# Reading a minibinder's interface with an Hsp90 activator homolog

A tryptophan on a loop is the landmark of this site on the Activator of Hsp90 ATPase homolog 1-like protein from Bacteroidota. Beside it runs a helical stretch rich in acidic residues.

Target sequence: MTKKNLSLSISVNASANEAIKKISQVSKWWAKKVKGKSVKLNDKFTVVFGETFVDFQITEFVPNKKVVWLVTDCNLHWINNKKEWNNTEVVFEISSVKGKTKIDFTHIGLTPAAECYEDCKIGWTEHITDSLVKFIEKGKGKPQ

Starting minibinder, 75 residues: SNEVFDFLMRGVERVEERARREGADDEEFMEELEALERALERAVRADDDYLFRIARRYLKRLARRLARRIAAAQQ

Computed backbone of the complex, before any changes:
């Protein structure tokens, strides 16, 4: 069977412009420790969770519609395949629904075949569907 | 730490028992609980605080989801 990339969809009471600006504020909803810049095309940033780190570069940015983070290096400390996220992509796609904004999250290359899948699915689900929503709608996320 | 693992695993067991008791133990929900148990086992083996914190958040979300389902069924 074809293995599907991890995807999540949320709907928020905010404009597309505010949603994409809040996504860029990575330290407010995902990782307390962020190095670098995560705002515009070609920005490079690193998220750190203890001994785990992930290096990103923004490779696609369409105002109010799309941002893509390419994983350029990583150390997933707790698994054997510590570089498993390398060359995978985190994609946010923004669309407008009457009165609300839909955010479609996809981690391209993160499939059920991955060693980290169960843990990474848990982490993404908690941060995207709870933390990010709260940050966008109420200004207070729950970064780790 | 084994203390954090034991505490969170007891929480998983309580959610599982309640789900079975209330008839809210569908296959998808029970698979999520099993995935959480495996995540806790990896967290304790790796001694990784981040994994414990994420697992705890997931447990709380599953517990809240179960509680809402039970409340809805009682209306």
């Amino acid at each position: 069977m074809t293995k599907k990339n991890l995807s999540l969809s949320i709907s928020v009471n905010a404009s597309a412009n505010e949603a994409i600006k809040k996504i860029s504020q990575v330290s407010k909803w995902w990782a307390k420790k962020v190095k670098g810049k995560s705002v515009k095309l070609n920005d490079k940033f690193t998220v750190v969770f203890g001994e785990t780190f992930v290096d990103f570069q923004i490779t696609e940015f369409v105002p109010n519609k799309k941002v893509v983070w390419l994983v350029t290096d990583c150390n997933l400390h707790w698994i054997n395949n510590k570089k498993e996220w390398n060359n995978t992509e985190v994609v946010f796609e923004i669309s407008s629904v009457k009165g609300k904004t839909k955010i479609d999250f996809t981690h391209i290359g993160l499939t059920p075949a991955a060693e980290c899948y169960e843990d990474c699915k848990i982490g993404w689900t908690e941060h995207i569907t709870d933390s990010l929503v709260k940050f966008i709608e109420k200004g207070k996320g729950k970064p780790q | 730490s084994n203390e954090v693992f034991d505490f969170l695993m007891r929480g998983v067991e309580r959610v599982e028992e309640r789900a079975r008791r209330e008839g809210a133990d569908d296959e998808e929900f029970m698979e999520e609980l099993e995935a959480l148990e495996r995540a806790l086992e990896r967290a304790v083996r790796a001694d990784d605080d981040y994994l414990f914190r994420i697992a705890r958040r997931y447990l709380k979300r599953l517990a809240r989801r179960l509680a809402r389902r039970i409340a809805a069924a009682q209306q």

All structures and binding changes here are computed, and none is measured in the lab.

The binder's second and third helices face that tryptophan, W78, and the target's acidic E118, D119 and E126. Each variant adds a mutation to the current lead, the best design so far, and the mutation is carried forward only if predicted binding improves.

## Along the target's helical face

How does R61E alter the way the binder recognises the target? Predicted recognition worsens. R61, on binder helix 3, forms a salt bridge with target E126, whereas glutamate hardly reaches that residue. Binder I54 also loses contact with target H127. Replacing an attractive charge with a repulsive one is the likely cost.

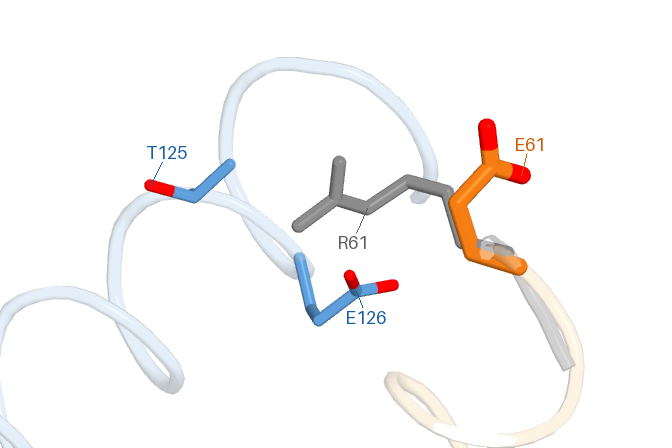
R61E near target T125 and E126, with the old side chain gray, the new one orange and target residues blue. Here and below, any dashes link polar atoms that lie close in one sampled model; some don't hold up in repeat predictions, and the text doesn't count them.

True or false: I54T changes modelled binding very little. True. On helix 3, I54 rests against target I122, G123, H127 and Q144, and threonine keeps only G123. New hydrogen bonds from binder Y50 and R57 to target Q144 may compensate, although binder R53 loses its own. The starting design remains the current lead.

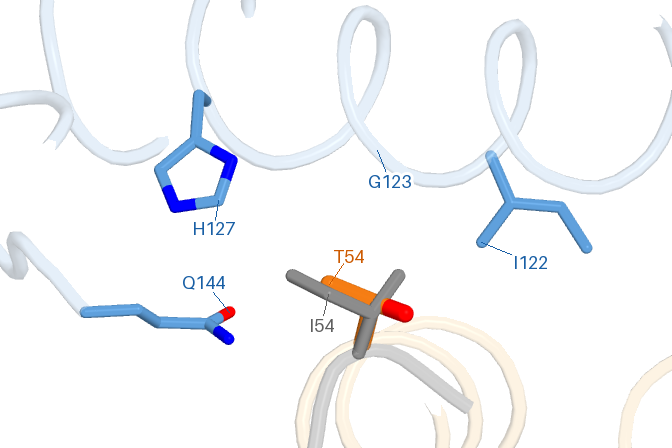
I54T with target I122, G123, H127 and Q144.

Which direction does predicted affinity move with R38T? Downward. R38, on helix 2, lies against target E118 and forms a salt bridge with it. Threonine makes no lasting contact, and binder R42 loses its bridge to E118 too, while picking up target W78 and the E115 backbone. That rearrangement may contribute to the decline.

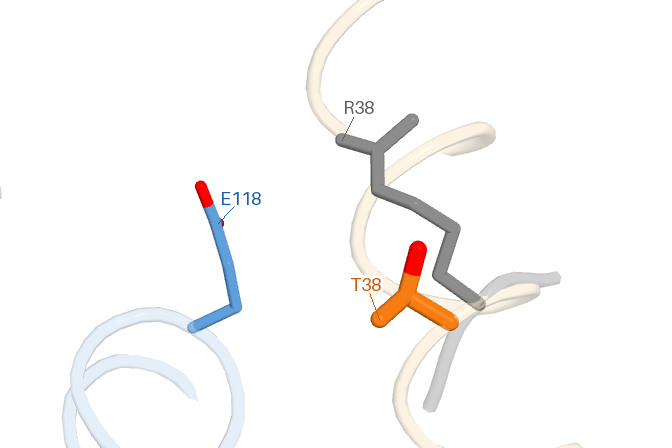
R38T beside target E118.

Does Y58W damage the interface? Yes, predicted binding suffers badly. Y58, on helix 3, sits against target I122, and tryptophan keeps that contact while adding T125 and E126. The contacts do not explain the drop, though the larger ring may fit awkwardly.

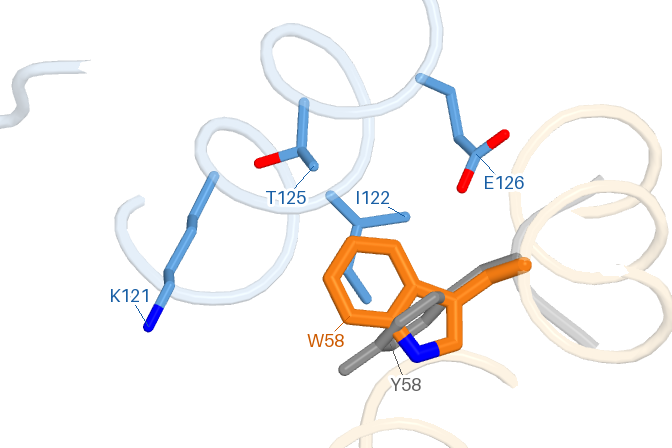
Y58W with target K121, I122, T125 and E126.

What does E41D do to recognition of the target? Recognition is predicted to improve, and this variant becomes the current lead. Neither acid at this helix 2 position holds a target contact, and binder I54 loses contact with target H127 and Q144. Nothing in these changes accounts for the gain.

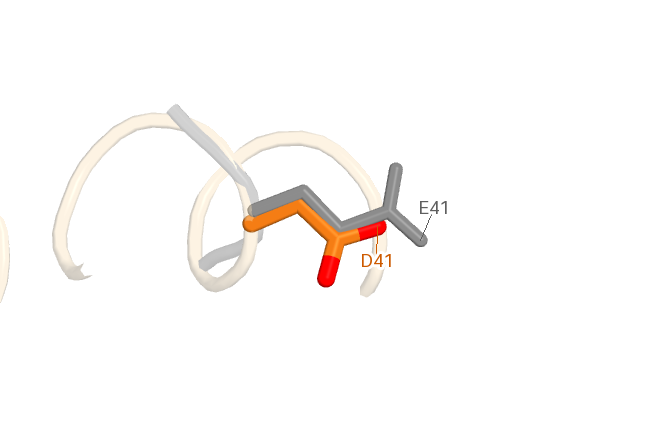
E41D, with no target residue close enough to draw.

True or false: R61Y leaves computed binding close to that of the current lead. False; it deteriorates sharply. Tyrosine only grazes target E126, so the salt bridge disappears, and the packing of binder L51 and I54 shifts. A neutral, rigid ring seems a poor substitute for a flexible, positive side chain.

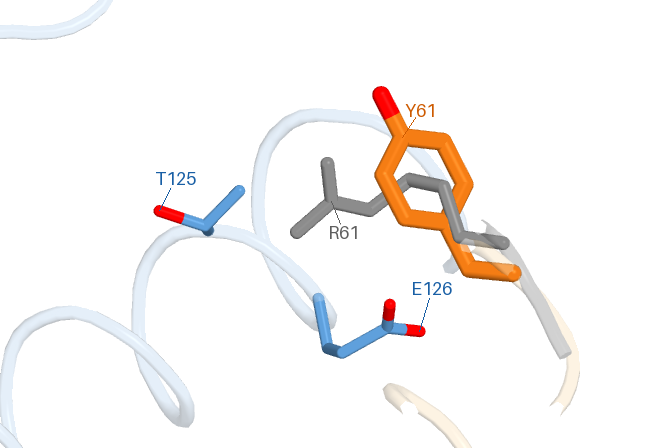
R61Y near target T125 and E126.

## Around W78, D119 and E126

Which way does L51M move the expected affinity? Downward. Leucine and methionine at this helix 3 position both touch target W78 and D119, while neighbouring contacts shift, with binder I54 trading target G123 for Q144. Branched leucine may fill the space better than the more flexible methionine.

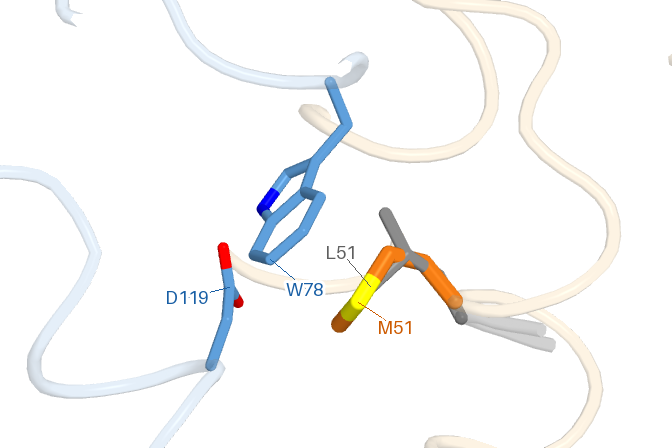
L51M with target W78 and D119.

Would you expect A39N to harm the interface? Yes, binding likely suffers in the prediction. A39, on helix 2, only brushes target D119 and I122. Asparagine hydrogen-bonds to D119 and leans on I122, and binder D48 gains a hydrogen bond to target H77. These additions leave the loss unexplained, although burying a polar amide can cost more than it returns.

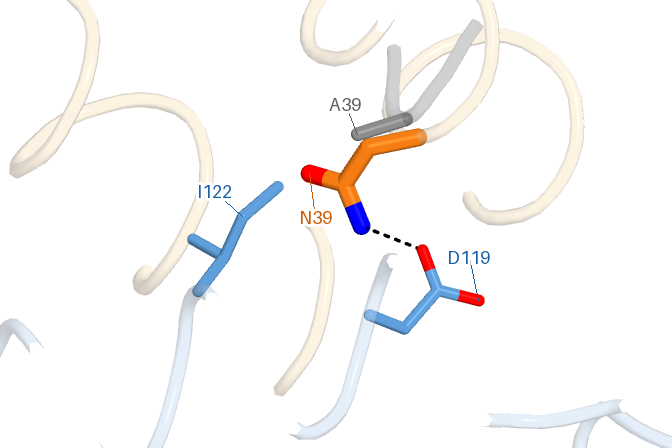
A39N with target D119 and I122.

How does recognition respond to R61Q? It is predicted to worsen. Glutamine still reaches target E126, but a hydrogen bond replaces the salt bridge. Together with the glutamate and tyrosine variants, this suggests that positive charge matters at binder position 61.

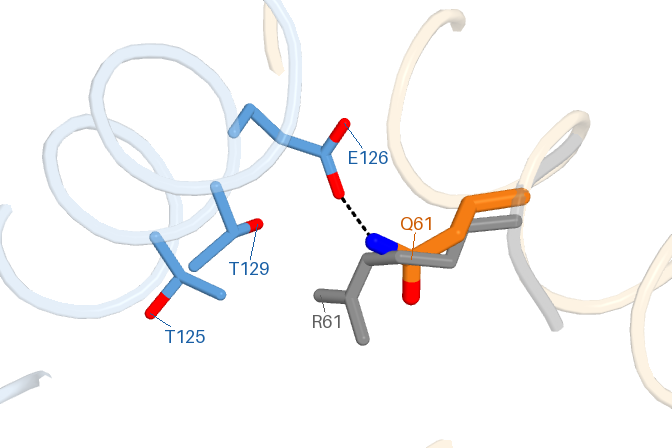
R61Q with target T125, E126 and T129.

## The loop side of the site

True or false: D49E makes little difference to predicted binding. False; it improves, and D49E joins E41D in the current lead. Neither side chain at this helix 3 position steadily touches the target. Nearby, however, binder D48 gains packing and a hydrogen bond with target H77, and binder Y50 meets target G50, so the benefit may be indirect.

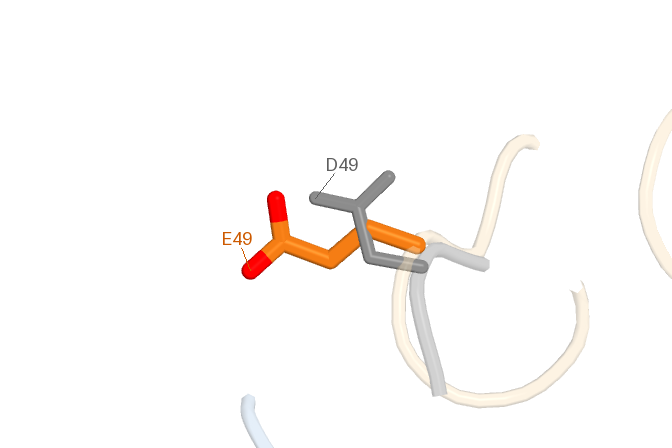
D49E, with no target residue within drawing range.

Where does computed affinity go with D48E? Steeply downward. D48, in the binder loop before helix 3, touches and hydrogen-bonds to target H77. With glutamate, the binder cannot be placed reliably, so its new contacts are unknown. The loop may need the shorter acid for its shape or its reach to H77.

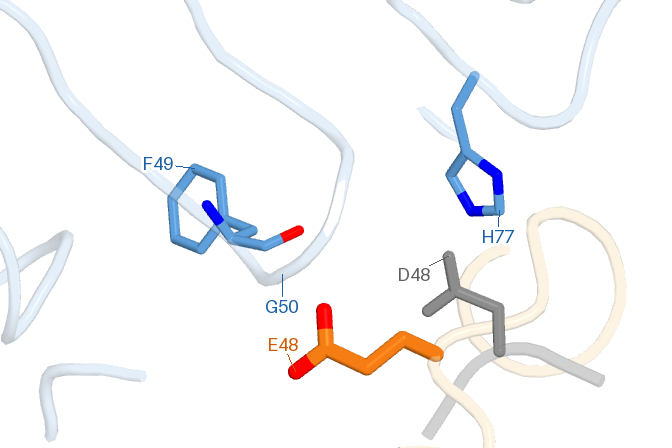
D48E laid onto the earlier design's pose, with target F49, G50 and H77.

Is R42Y harmful to the interface? Yes, modelled binding is much weaker. R42, on helix 2, forms salt bridges with target E118 and D119. Tyrosine instead lies against W78, I79 and D119, and binder D48 lets go of target H77. The added packing apparently cannot replace the charge pairing.

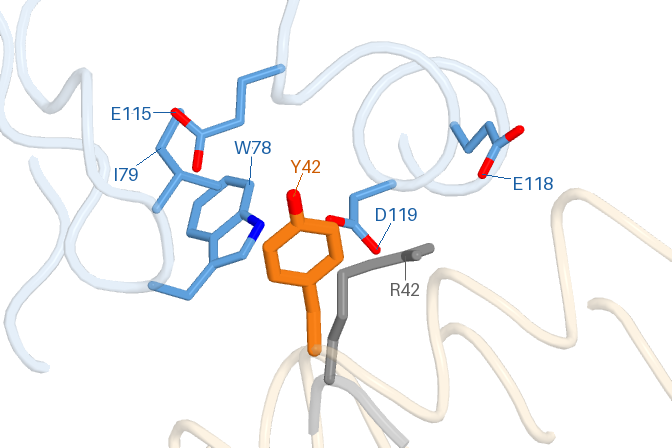
R42Y with target W78, I79, E115, E118 and D119.

## The I122 patch and its charged borders

How does I54H affect recognition? Predicted recognition declines. In the current lead, I54 touches target I122, G123, E126, H127 and Q144, with a backbone hydrogen bond to Q144. Histidine retains only G123 and H127. Since threonine sheds contacts without a clear penalty, the ring's bulk or shape is the likelier problem.

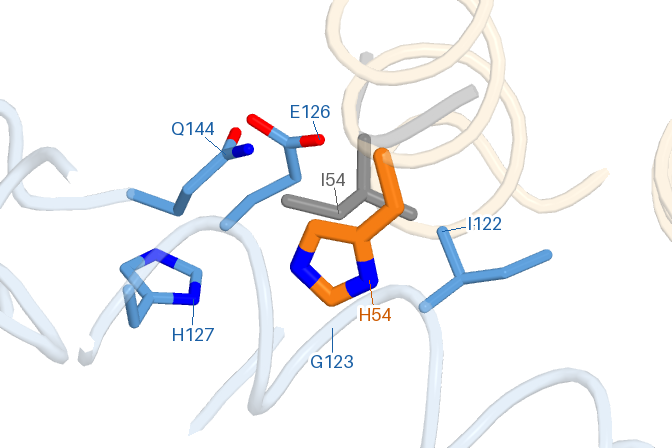
I54H with target I122, G123, E126, H127 and Q144.

True or false: R38N hardly changes expected binding. True, so the current lead keeps arginine. Asparagine gives up contact with target E118, and binder R42 loses its E118 bridge as well. R38T shares those losses, so they cannot alone explain its decline. Threonine's branching or the intervening mutations may make the difference.

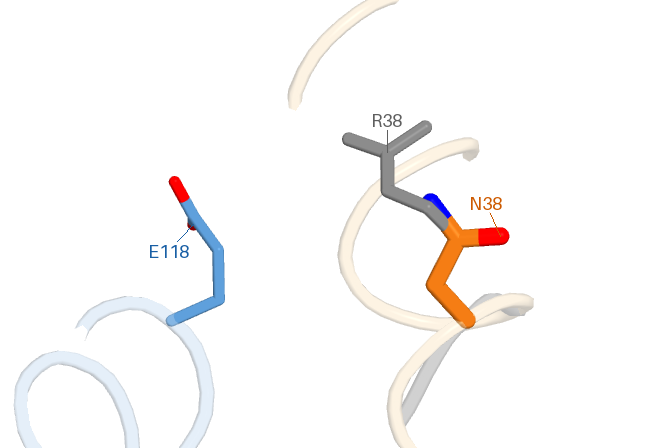
R38N beside target E118.

Which direction does predicted affinity take when I54T is made alongside E41D and D49E? It stays about level, and the mutation is not kept. Threonine again touches only target G123, while binder R53 and R57 gain contacts with target Q144, perhaps offsetting the loss.

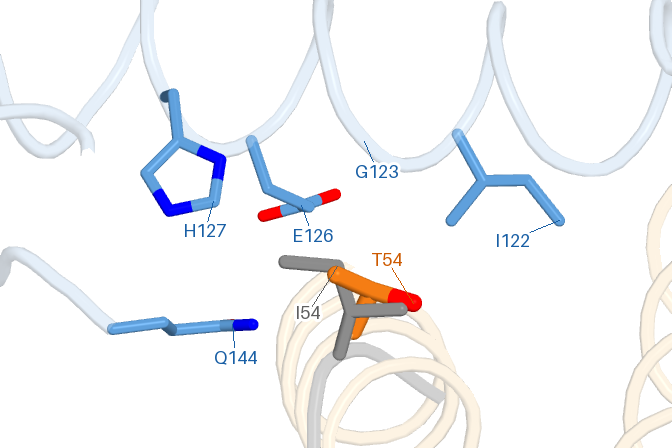
I54T with target I122, G123, E126, H127 and Q144.

Can you tell whether A39H damages the interface? It likely benefits binding, by the prediction, and enters the current lead. Where alanine scarcely reaches, histidine hydrogen-bonds to target D119 and presses against both D119 and I122. Binder R42 gains target W78 and binder R61 hydrogen-bonds to target T129, although binder D48 releases H77. Asparagine also bonds to D119, so the ring's broader packing may be what helps.

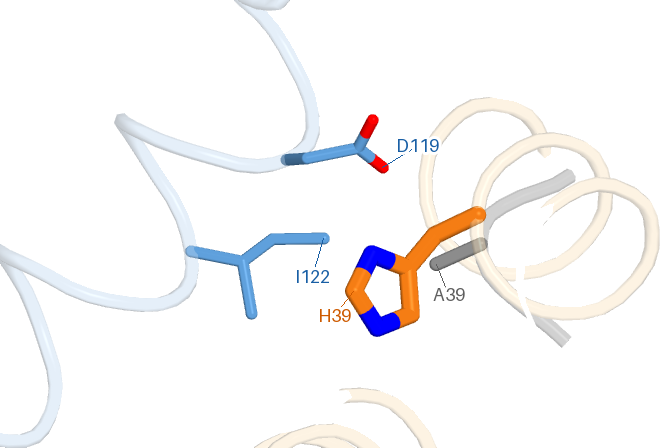
A39H with target D119 and I122.

How does R57D change recognition of the target? Modelled recognition is essentially unchanged, and the current lead stands. R57, on helix 3, touches target E126 and K142 and hydrogen-bonds to the K142 backbone, but sits near that lysine's positive charge. Aspartate keeps only E126, itself a like charge. New hydrogen bonds from binder Y50 to target H127 and binder R53 to target Q144 may balance the exchange.

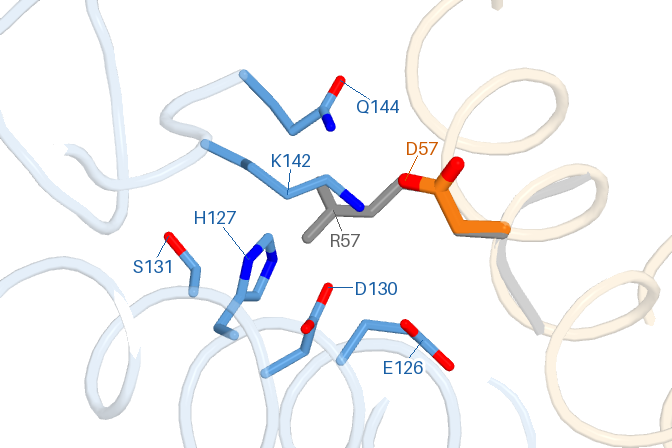
R57D with target E126, H127, D130, S131, K142 and Q144.

True or false: A35E has little effect on predicted binding. False; it deteriorates. A35, on helix 2, nestles against target E118. Glutamate gains a salt bridge to target K121 but brings negative charge beside E118, and binder R42 and Y50 lose contacts with the target's loops. Repulsion plausibly outweighs the new bridge.

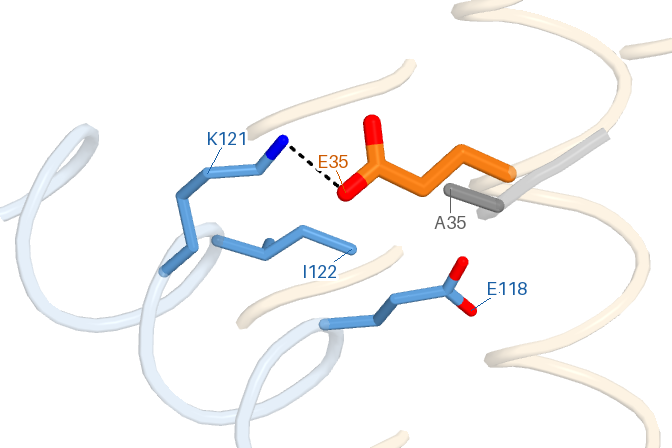
A35E with target E118, K121 and I122.

## The whole interface

The best design carries E41D, D49E and A39H. Its predicted binding is far better than the starting design's, and its interface is modelled with confidence.

Final sequence: SNEVFDFLMRGVERVEERARREGADDEEFMEELEALERHLDRAVRADDEYLFRIARRYLKRLARRLARRIAAAQQ

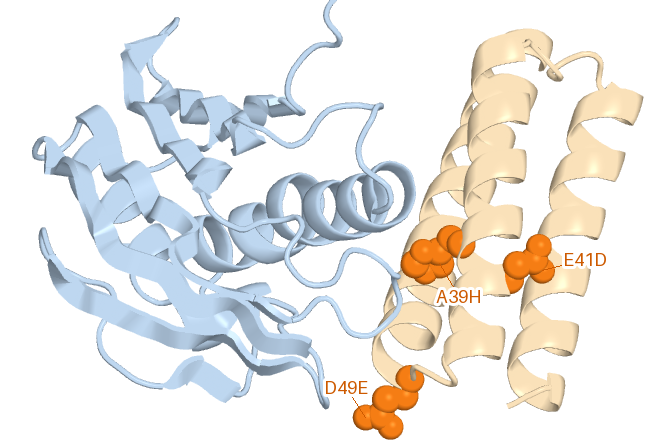
The final complex, with the target pale blue, the binder pale orange and side chains that differ from the start as orange spheres.

The predictions favor a binder that meets the target's acids with arginine: R42 for E118 and D119, and R61 for E126. Between them, they favor histidine at binder position 39, against target D119 and I122. Leucine is preferred to methionine at 51, beside target W78, and tyrosine to tryptophan at 58, beside target I122. Binder A46 and Y50 also cover the target's loops, but are untested.

Other binder positions allow some choice: 54 accepts isoleucine or threonine, 38 arginine or asparagine, and 57 arginine or aspartate. Acid length matters even away from direct contact, with aspartate favored at 41 and 48 and glutamate at 49.

The predictions argue against removing the positive charge at binder positions 42 or 61, placing an acid at 35, or using threonine at 38, asparagine at 39 or histidine at 54. Extra contacts alone are a poor guide to predicted binding, and this target appears to reward matching charge and shape.